Engineer: The target is UPF0235 protein GWN00_26700, a bacterial protein, and the binder is a nanobody, each chain numbered sequentially from 1.
Target sequence: MQKFKITNAEGGAAFQVMVTPNANTNQLIGKENDVVQIDLKVVSNHAAIDRALVAFLAEKLGLSLEKIAITAGKSVEKRVVIVMGITPEEVEERLFR
Starting nanobody: DVQLVESGGGLVHPGGSLRLSCAASGRGVRNLIYGWFRQAPGKDREFVAAIIWIVDYTYYADSVQGRFTISRDNDKNSVYLQMNSLKPEDTAVYYCAAKGLWGLIDDLSDYDYWGRGTQVTVSS

Here is the predicted structure of the unmutated complex.
Amino acid sequence: MQKFKITNAEGGAAFQVMVTPNANTNQLIGKENDVVQIDLKVVSNHAAIDRALVAFLAEKLGLSLEKIAITAGKSVEKRVVIVMGITPEEVEERLFR
Amino acid sequence: DVQLVESGGGLVHPGGSLRLSCAASGRGVRNLIYGWFRQAPGKDREFVAAIIWIVDYTYYADSVQGRFTISRDNDKNSVYLQMNSLKPEDTAVYYCAAKGLWGLIDDLSDYDYWGRGTQVTVSS
């Protein structure tokens, strides 16, 4: 697992996510090449995907919504998720029990 | 507010190296994404590289992948762009920019804070 250290006092983690939109259910599929694979029941629109992804991850990680931020590249489907208040090890444990 | 000051530009021969610096000052400078953009004469400003400060995560345009390295220095609140194997096509004004953690890392319209730029010229 690639480890991301956060330099502020709150701590946190960052990781990559690949979203498959237009899915039948919201579901954590697994991890492929260190990229978390998630199906979301949401239209293929960047803002809609980001909102659905934040909600899904907040529930899975036990975090309030403001502890999660998402950025992505225009031409790349992968997203970088930044979570505050939990470690990379805690993210791994909570997503993949 | 966040202020960004670039330095380190200059003239260099093809194949050479140059390191750009961007000093950040203001409130919340460590909770930002920092990017380098460049603008060649007569062309649109384009994305070069970005770093998510709080996690030290880096992202590069395809055209510079493997040749350029973005990094940060916590003590100096500074972002660096190490440019190796420089080509004439890299000639441009280079701008340091910063944005919040949301949105598109490579879209200039998402960046709220901008430096004044530093000229890089790669020429014989």
Structures and binding effects alike are computed here: they are reasonable guesses from a structure prediction model, and nothing has been measured.

Engineer: Take the mutation Y57I, in CDR2. Keep or toss, binding-wise?

Analyst: Toss; binding is predicted to worsen, so the starting design stays the current lead. Y57 lies against the target's F4, Q16 and V80 and hydrogen-bonds to Q16. I57 still touches F4 and V80 but loses Q16 altogether. Nearby, V55 lets go of I6, and D106 loses its bond to the backbone of K74. A likely reason is that isoleucine has no aromatic ring to spread over this patch.

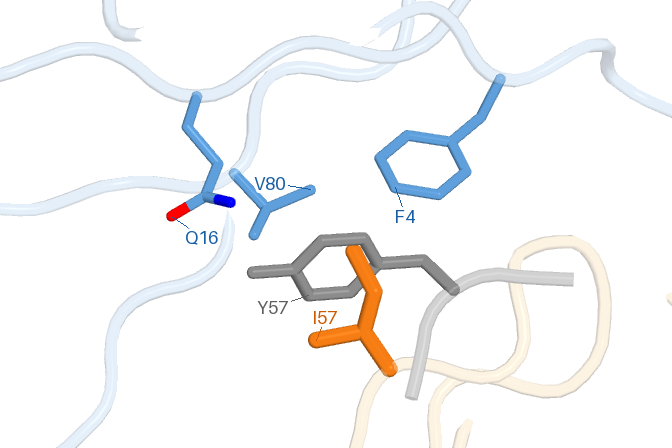
Y57I beside the target's F4, Q16 and V80, with the old side chain in gray, the new one in orange and the target in blue. The close-ups each come from a single predicted structure, whose polar contacts are dashed; a bond that most other predictions lack is treated as absent in the text.

Engineer: Same position, different aliphatic: Y57L. Should it be avoided?

Analyst: Yes, binding is predicted to drop, and the current lead is unchanged. L57 keeps F4 and V80 and, like isoleucine, gives up Q16. In CDR3, D106 and D107 both lose their packing on K74. The same inference fits: a greasy side chain without a ring is a poor stand-in for tyrosine here.

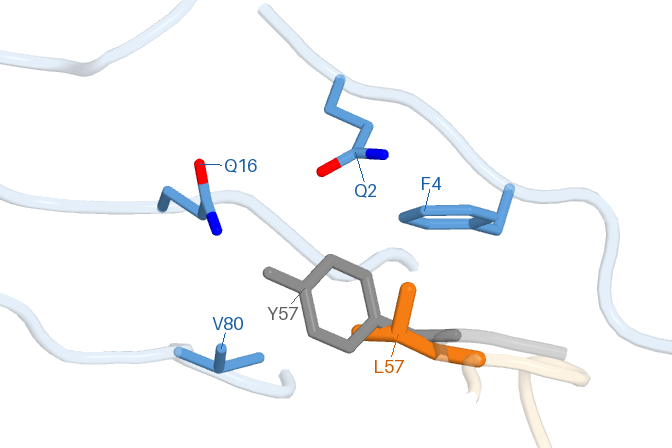
Y57L, drawn with the target's Q2, F4, Q16 and V80.

Engineer: Now to CDR3. If I introduce I105W, does binding go down?

Analyst: No, it is predicted to go up, and this mutant becomes the current lead. I105 meets the target mainly through a backbone-to-backbone hydrogen bond with A72. W105 keeps that bond and adds packing on T71, A72 and G73. The gain probably comes from the large aromatic side chain covering a stretch of target that isoleucine leaves mostly bare.

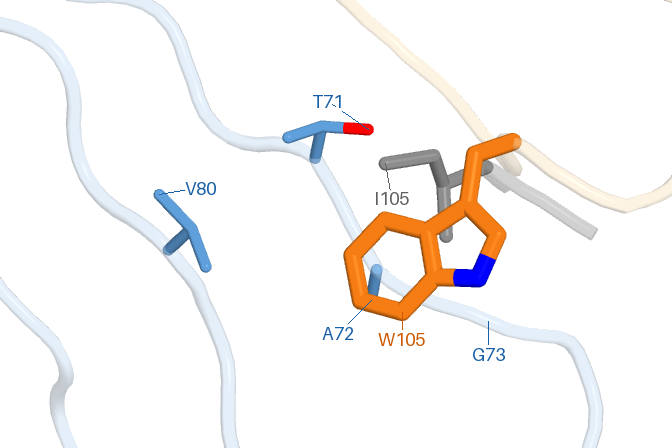
I105W, drawn with the target's T71, A72, G73 and V80.

Engineer: Next is a double mutant, I54F in CDR2 with L104I in CDR3. Describe how it binds the target compared with the current lead.

Analyst: It is expected to bind about as the current lead does, so it isn't carried forward. I54 touches A9, and F54 reaches I82 and M84 as well. L104 sits on A72 and K74, and I104 adds G73. The extra contacts bring no clear predicted benefit, and they don't explain why. Both swaps exchange one hydrophobic side chain for another.

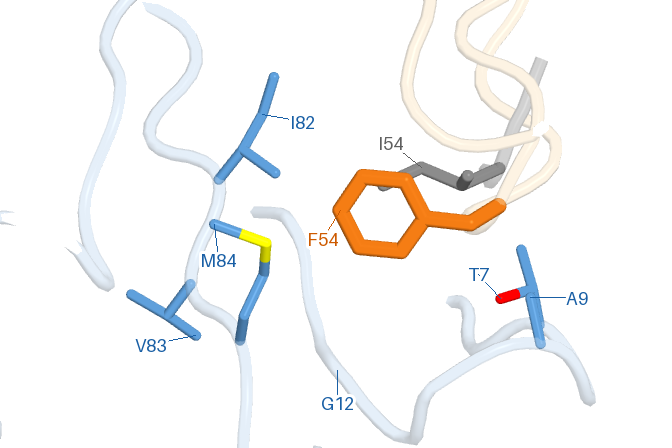
I54F, drawn with the target's T7, A9, G12, I82, V83 and M84.

Engineer: Another pair: R30I in CDR1 and D106S in CDR3. Keep or toss, binding-wise?

Analyst: Toss; binding is predicted to worsen, and the current lead stands. R30 forms a salt bridge with the target's E10, while I30 has no lasting contact. D106 packs on G73 and K74 and hydrogen-bonds to the backbone of K74. S106 bonds to the backbone of G73 instead, and L104 and D107 also come off K74. Losing the negative charge beside a lysine may hurt, but the pair can't show which mutation matters more.

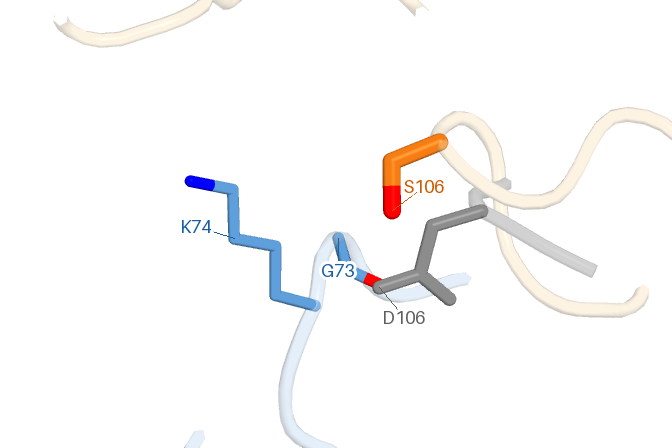
D106S, drawn with the target's G73 and K74.

Engineer: What about Y57W in CDR2 together with W105V in CDR3? Should that pair be avoided?

Analyst: Yes, binding is predicted to drop, so the current lead stays. In this lead, Y57 packs on K5 and V80 and hydrogen-bonds to the backbone of K5. W57 shifts to Q2, Q16 and V80. V105 keeps the backbone bond with A72 but, of the packing, only the part on G73. Shrinking the side chain at 105 plausibly costs binding, though the share due to W57 is unknown.

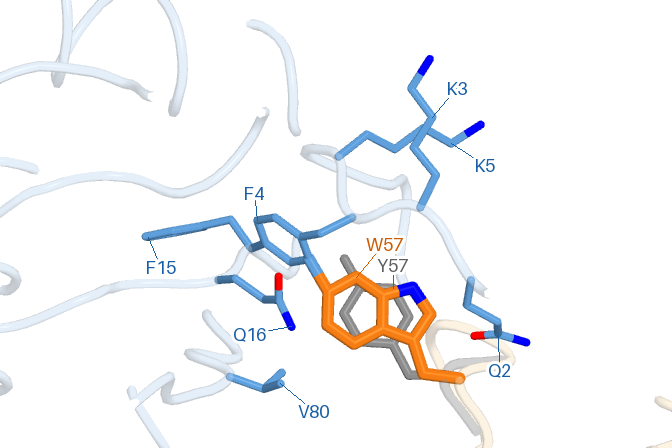
Y57W, drawn with the target's Q2, K3, F4, K5, F15, Q16 and V80.

Engineer: If I introduce R30L in CDR1 and W102N in CDR3, does binding go down?

Analyst: No, it is predicted to go up, and this mutant is the new current lead. R30 gives up its salt bridge with E10, and L30 has no lasting contact. W102 packs on V54, A69 and I70. N102 keeps only A69 but hydrogen-bonds to the backbone of I70. That polar bond may be worth more than the tryptophan's wider packing, although the two mutations arrive together.

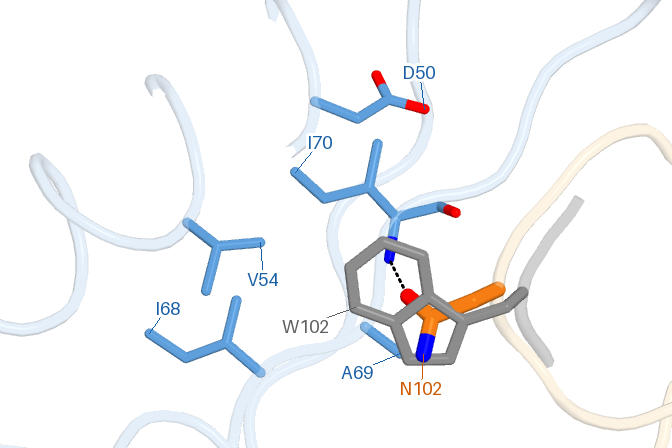
W102N, drawn with the target's D50, V54, I68, A69 and I70.

Engineer: Then L104N and W105L, neighbors in CDR3. Describe how this mutant binds compared with the current lead.

Analyst: It is predicted to bind far more weakly, so it is set aside. L104 packs on H46, A72 and K74, whereas N104 makes only slight contact with T71, A72 and G73. L105 holds the backbone bond with A72 and touches T71, but no longer covers A72 and G73. Swapping a hydrophobic side chain for a polar one and a large one for a smaller one probably weakens the packing, in proportions the pair leaves open.

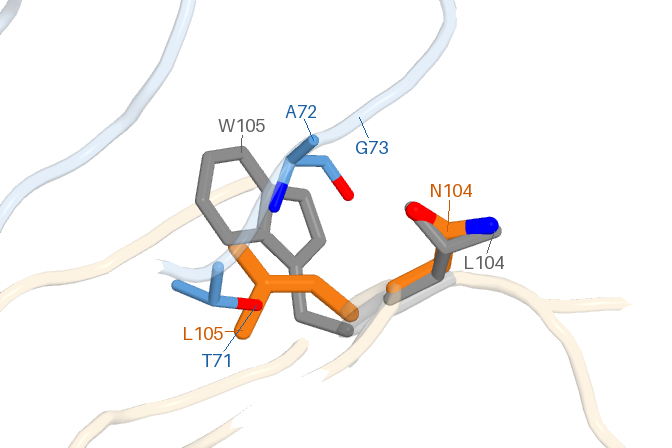
L104N and W105L, with the old binder laid onto the new pose, beside the target's T71, A72 and G73.

Engineer: A single mutation in CDR3: G103Y. Keep or toss, binding-wise?

Analyst: Toss; binding is predicted to worsen greatly, and the current lead stays. G103 has no side chain, and its backbone hydrogen-bonds with the backbones of I70 and A72 and also to T71. Y103 retains only the bond to T71. New contacts appear, W105 on V80 and a salt bridge from D107 to K74, but they don't make up for it. Tyrosine's bulk probably disturbs the close backbone pairing.

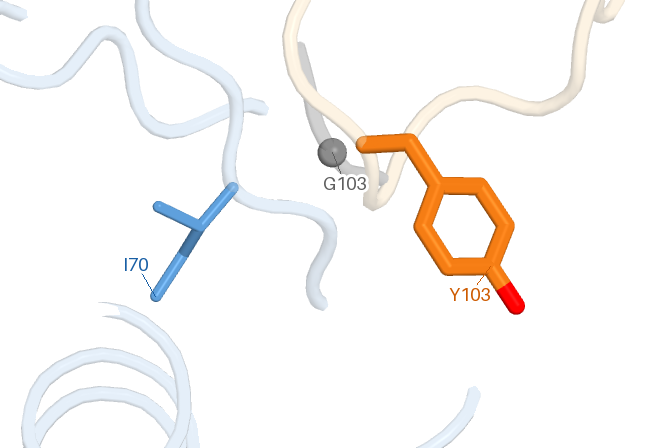
G103Y, drawn with the target's I70.

Engineer: Same glycine, now G103M, with I33Q in CDR1. Should this pair be avoided?

Analyst: Yes, binding is predicted to drop sharply; the current lead is unchanged. I33 packs on T71, and G103 makes the backbone bonds just described. With Q33 and M103, the model can't settle on a placement, so there are no new contacts to read. A side chain at 103 may again be too bulky, but a polar residue at 33 could also contribute.

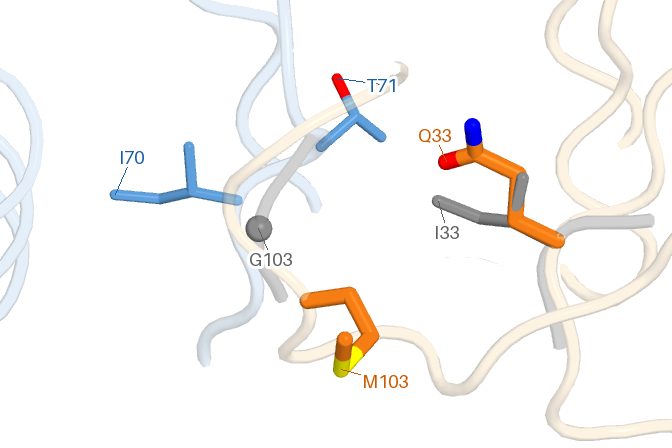
G103M and I33Q, drawn with the target's I70 and T71.

Engineer: Back in CDR2, if I introduce V55I and Y59A, does binding go down?

Analyst: No, it is predicted to go up, and this mutant takes over as the current lead. V55 packs on A14, while I55 reaches F4, I6 and A14. Y59 has only a slight brush with V80, and A59 has no lasting contact, so little is given up there. The slightly larger hydrophobic side chain at 55 is the likelier source of the gain, though the pair doesn't prove it.

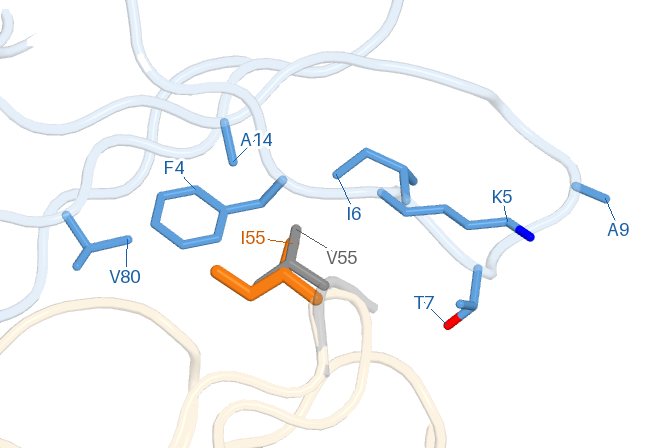
V55I, drawn with the target's F4, K5, I6, T7, A9, A14 and V80.

Engineer: What about putting tryptophan back at 102? Describe how the N102W mutant binds compared with the current lead.

Analyst: It is predicted to bind more weakly, so N102 stays. W102 regains packing on V54, A69 and I70 but loses the hydrogen bond to the backbone of I70, and I52 comes off T71. This mutation is on its own, so it supports asparagine itself as helpful: here, the polar bond seems to outweigh broader contact.

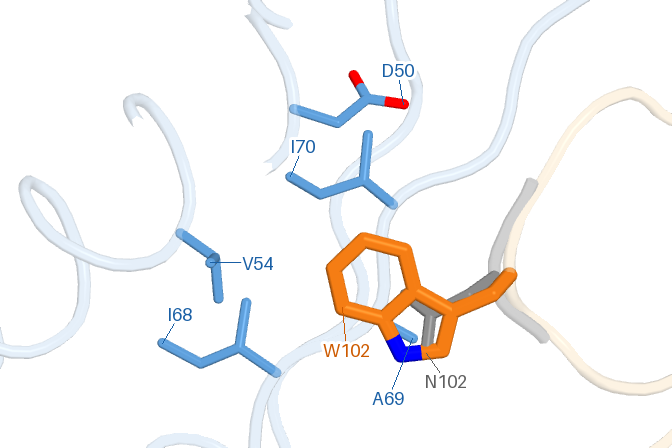
N102W, drawn with the target's D50, V54, I68, A69 and I70.

Engineer: Two more CDR3 changes together: L101E and L104F. Keep or toss, binding-wise?

Analyst: Toss; binding is predicted to worsen greatly, and the current lead stands. L101 packs on A69 and I82, and L104 on K74. In the mutant, neither new residue gets a reliable placement. A negative charge at 101, where leucine meets hydrophobic residues, is a plausible culprit, but the role of F104 can't be separated.

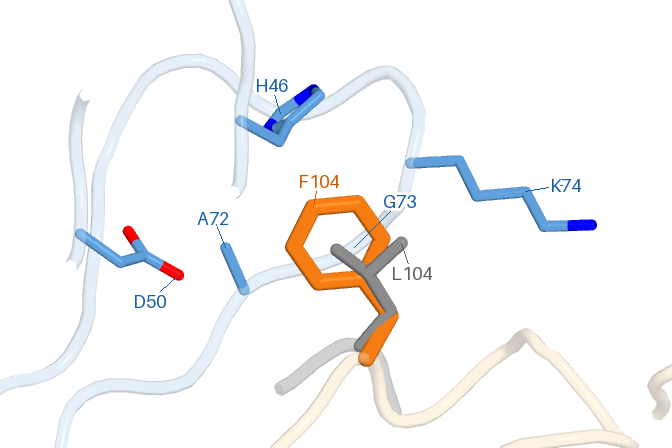
L104F, laid onto the earlier design's pose, beside the target's H46, D50, A72, G73 and K74.

Engineer: Should I33L in CDR1 and D107L in CDR3 be avoided as a pair?

Analyst: Yes, a sharp drop in binding is predicted, and the current lead is kept. I33 packs on T71 and D107 on K74, and the model finds no dependable pose for either leucine. D107L removes a negative charge next to a lysine, which may matter. I33L is a mild change on paper, yet its share remains unknown.

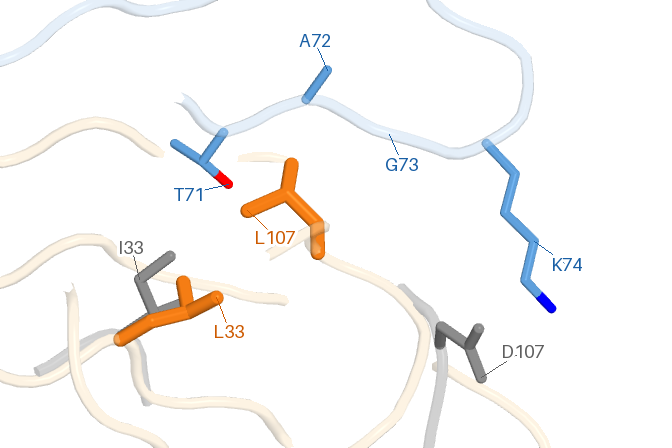
D107L and I33L, laid onto the earlier design's pose, beside the target's T71, A72, G73 and K74.

Engineer: Position 57 again. If I introduce Y57F, does binding go down?

Analyst: No, it is predicted to hold roughly steady, so the current lead isn't replaced. Y57 packs on F4 and V80 in this lead, and F57 does the same. The hydroxyl seems to add little here, which suggests that the ring matters more.

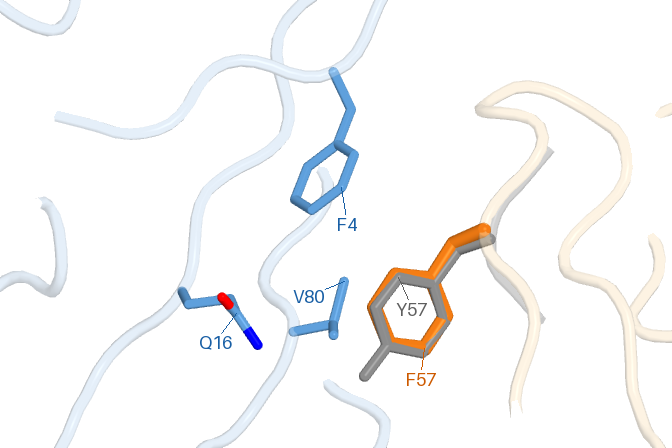
Y57F, drawn with the target's F4, Q16 and V80.

Engineer: And I33V in CDR1 with I54D in CDR2: describe how that mutant binds compared with the current lead.

Analyst: It is predicted to bind far more weakly and isn't carried forward. I54 packs on I82, and its backbone hydrogen-bonds to T7. D54 only grazes F4, K5, I6 and T7. V33 loses I33's hold on T71, and I55 comes off I6. A charged side chain probably suits this hydrophobic spot poorly, though I33V may add to the loss.

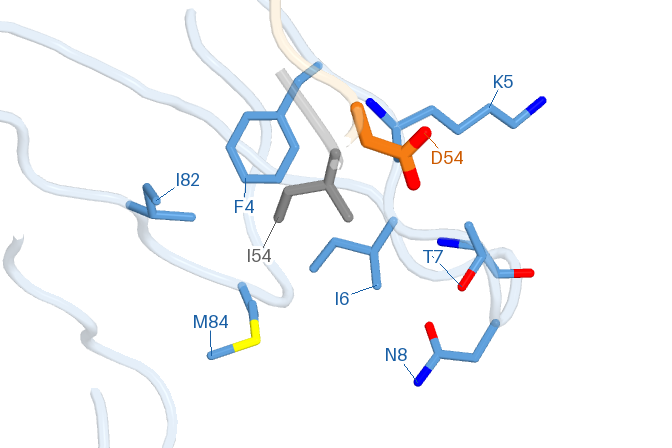
I54D, drawn with the target's F4, K5, I6, T7, N8, I82 and M84.

Engineer: Which design is the overall best, then?

Analyst: The one carrying R30L, V55I, Y59A, W102N and I105W. It is predicted to bind far better than the starting design, with a confidently modelled interface.
Final nanobody: DVQLVESGGGLVHPGGSLRLSCAASGRGVLNLIYGWFRQAPGKDREFVAAIIWIIDYTAYADSVQGRFTISRDNDKNSVYLQMNSLKPEDTAVYYCAAKGLNGLWDDLSDYDYWGRGTQVTVSS

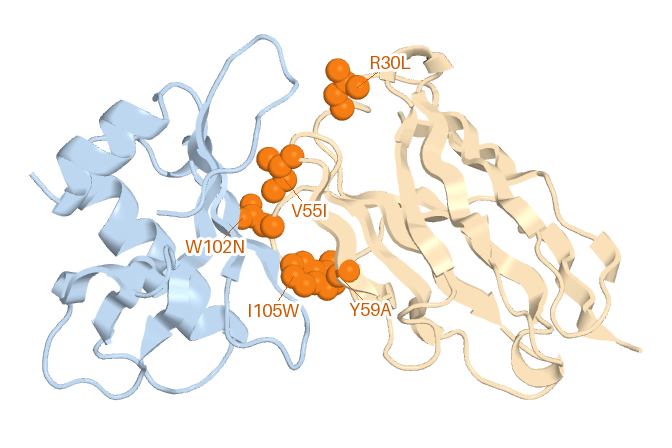
The whole final complex, with the target in pale blue, the binder in pale orange and the side chains that differ from the start as orange spheres.

Engineer: So what does this target want from a binder?

Analyst: The predictions favor a CDR3 that lies along the target's I70 to K74. Keep glycine at 103, since tyrosine alone is costly there. Use tryptophan at 105 to cover T71 to G73, and asparagine rather than tryptophan at 102 to bond with the backbone of I70. Leucine suits 101 and 104; isoleucine at 104 looks tolerable, while glutamate at 101 and asparagine or phenylalanine at 104 appear only in losing pairs. Keep the aspartates at 106 and 107 near K74, with the same caution about paired evidence.

In CDR2, position 57 wants an aromatic ring, tyrosine or phenylalanine, over F4 and V80, not isoleucine or leucine; tryptophan is untested alone. Isoleucine at 55 looks good against F4, I6 and A14. Position 54 should stay hydrophobic, avoiding aspartate. In CDR1, isoleucine at 33 is the safe choice, because glutamine, leucine and valine all sit in pairs that fare far worse, though none is tested alone. The salt bridge from R30 to E10 seems dispensable.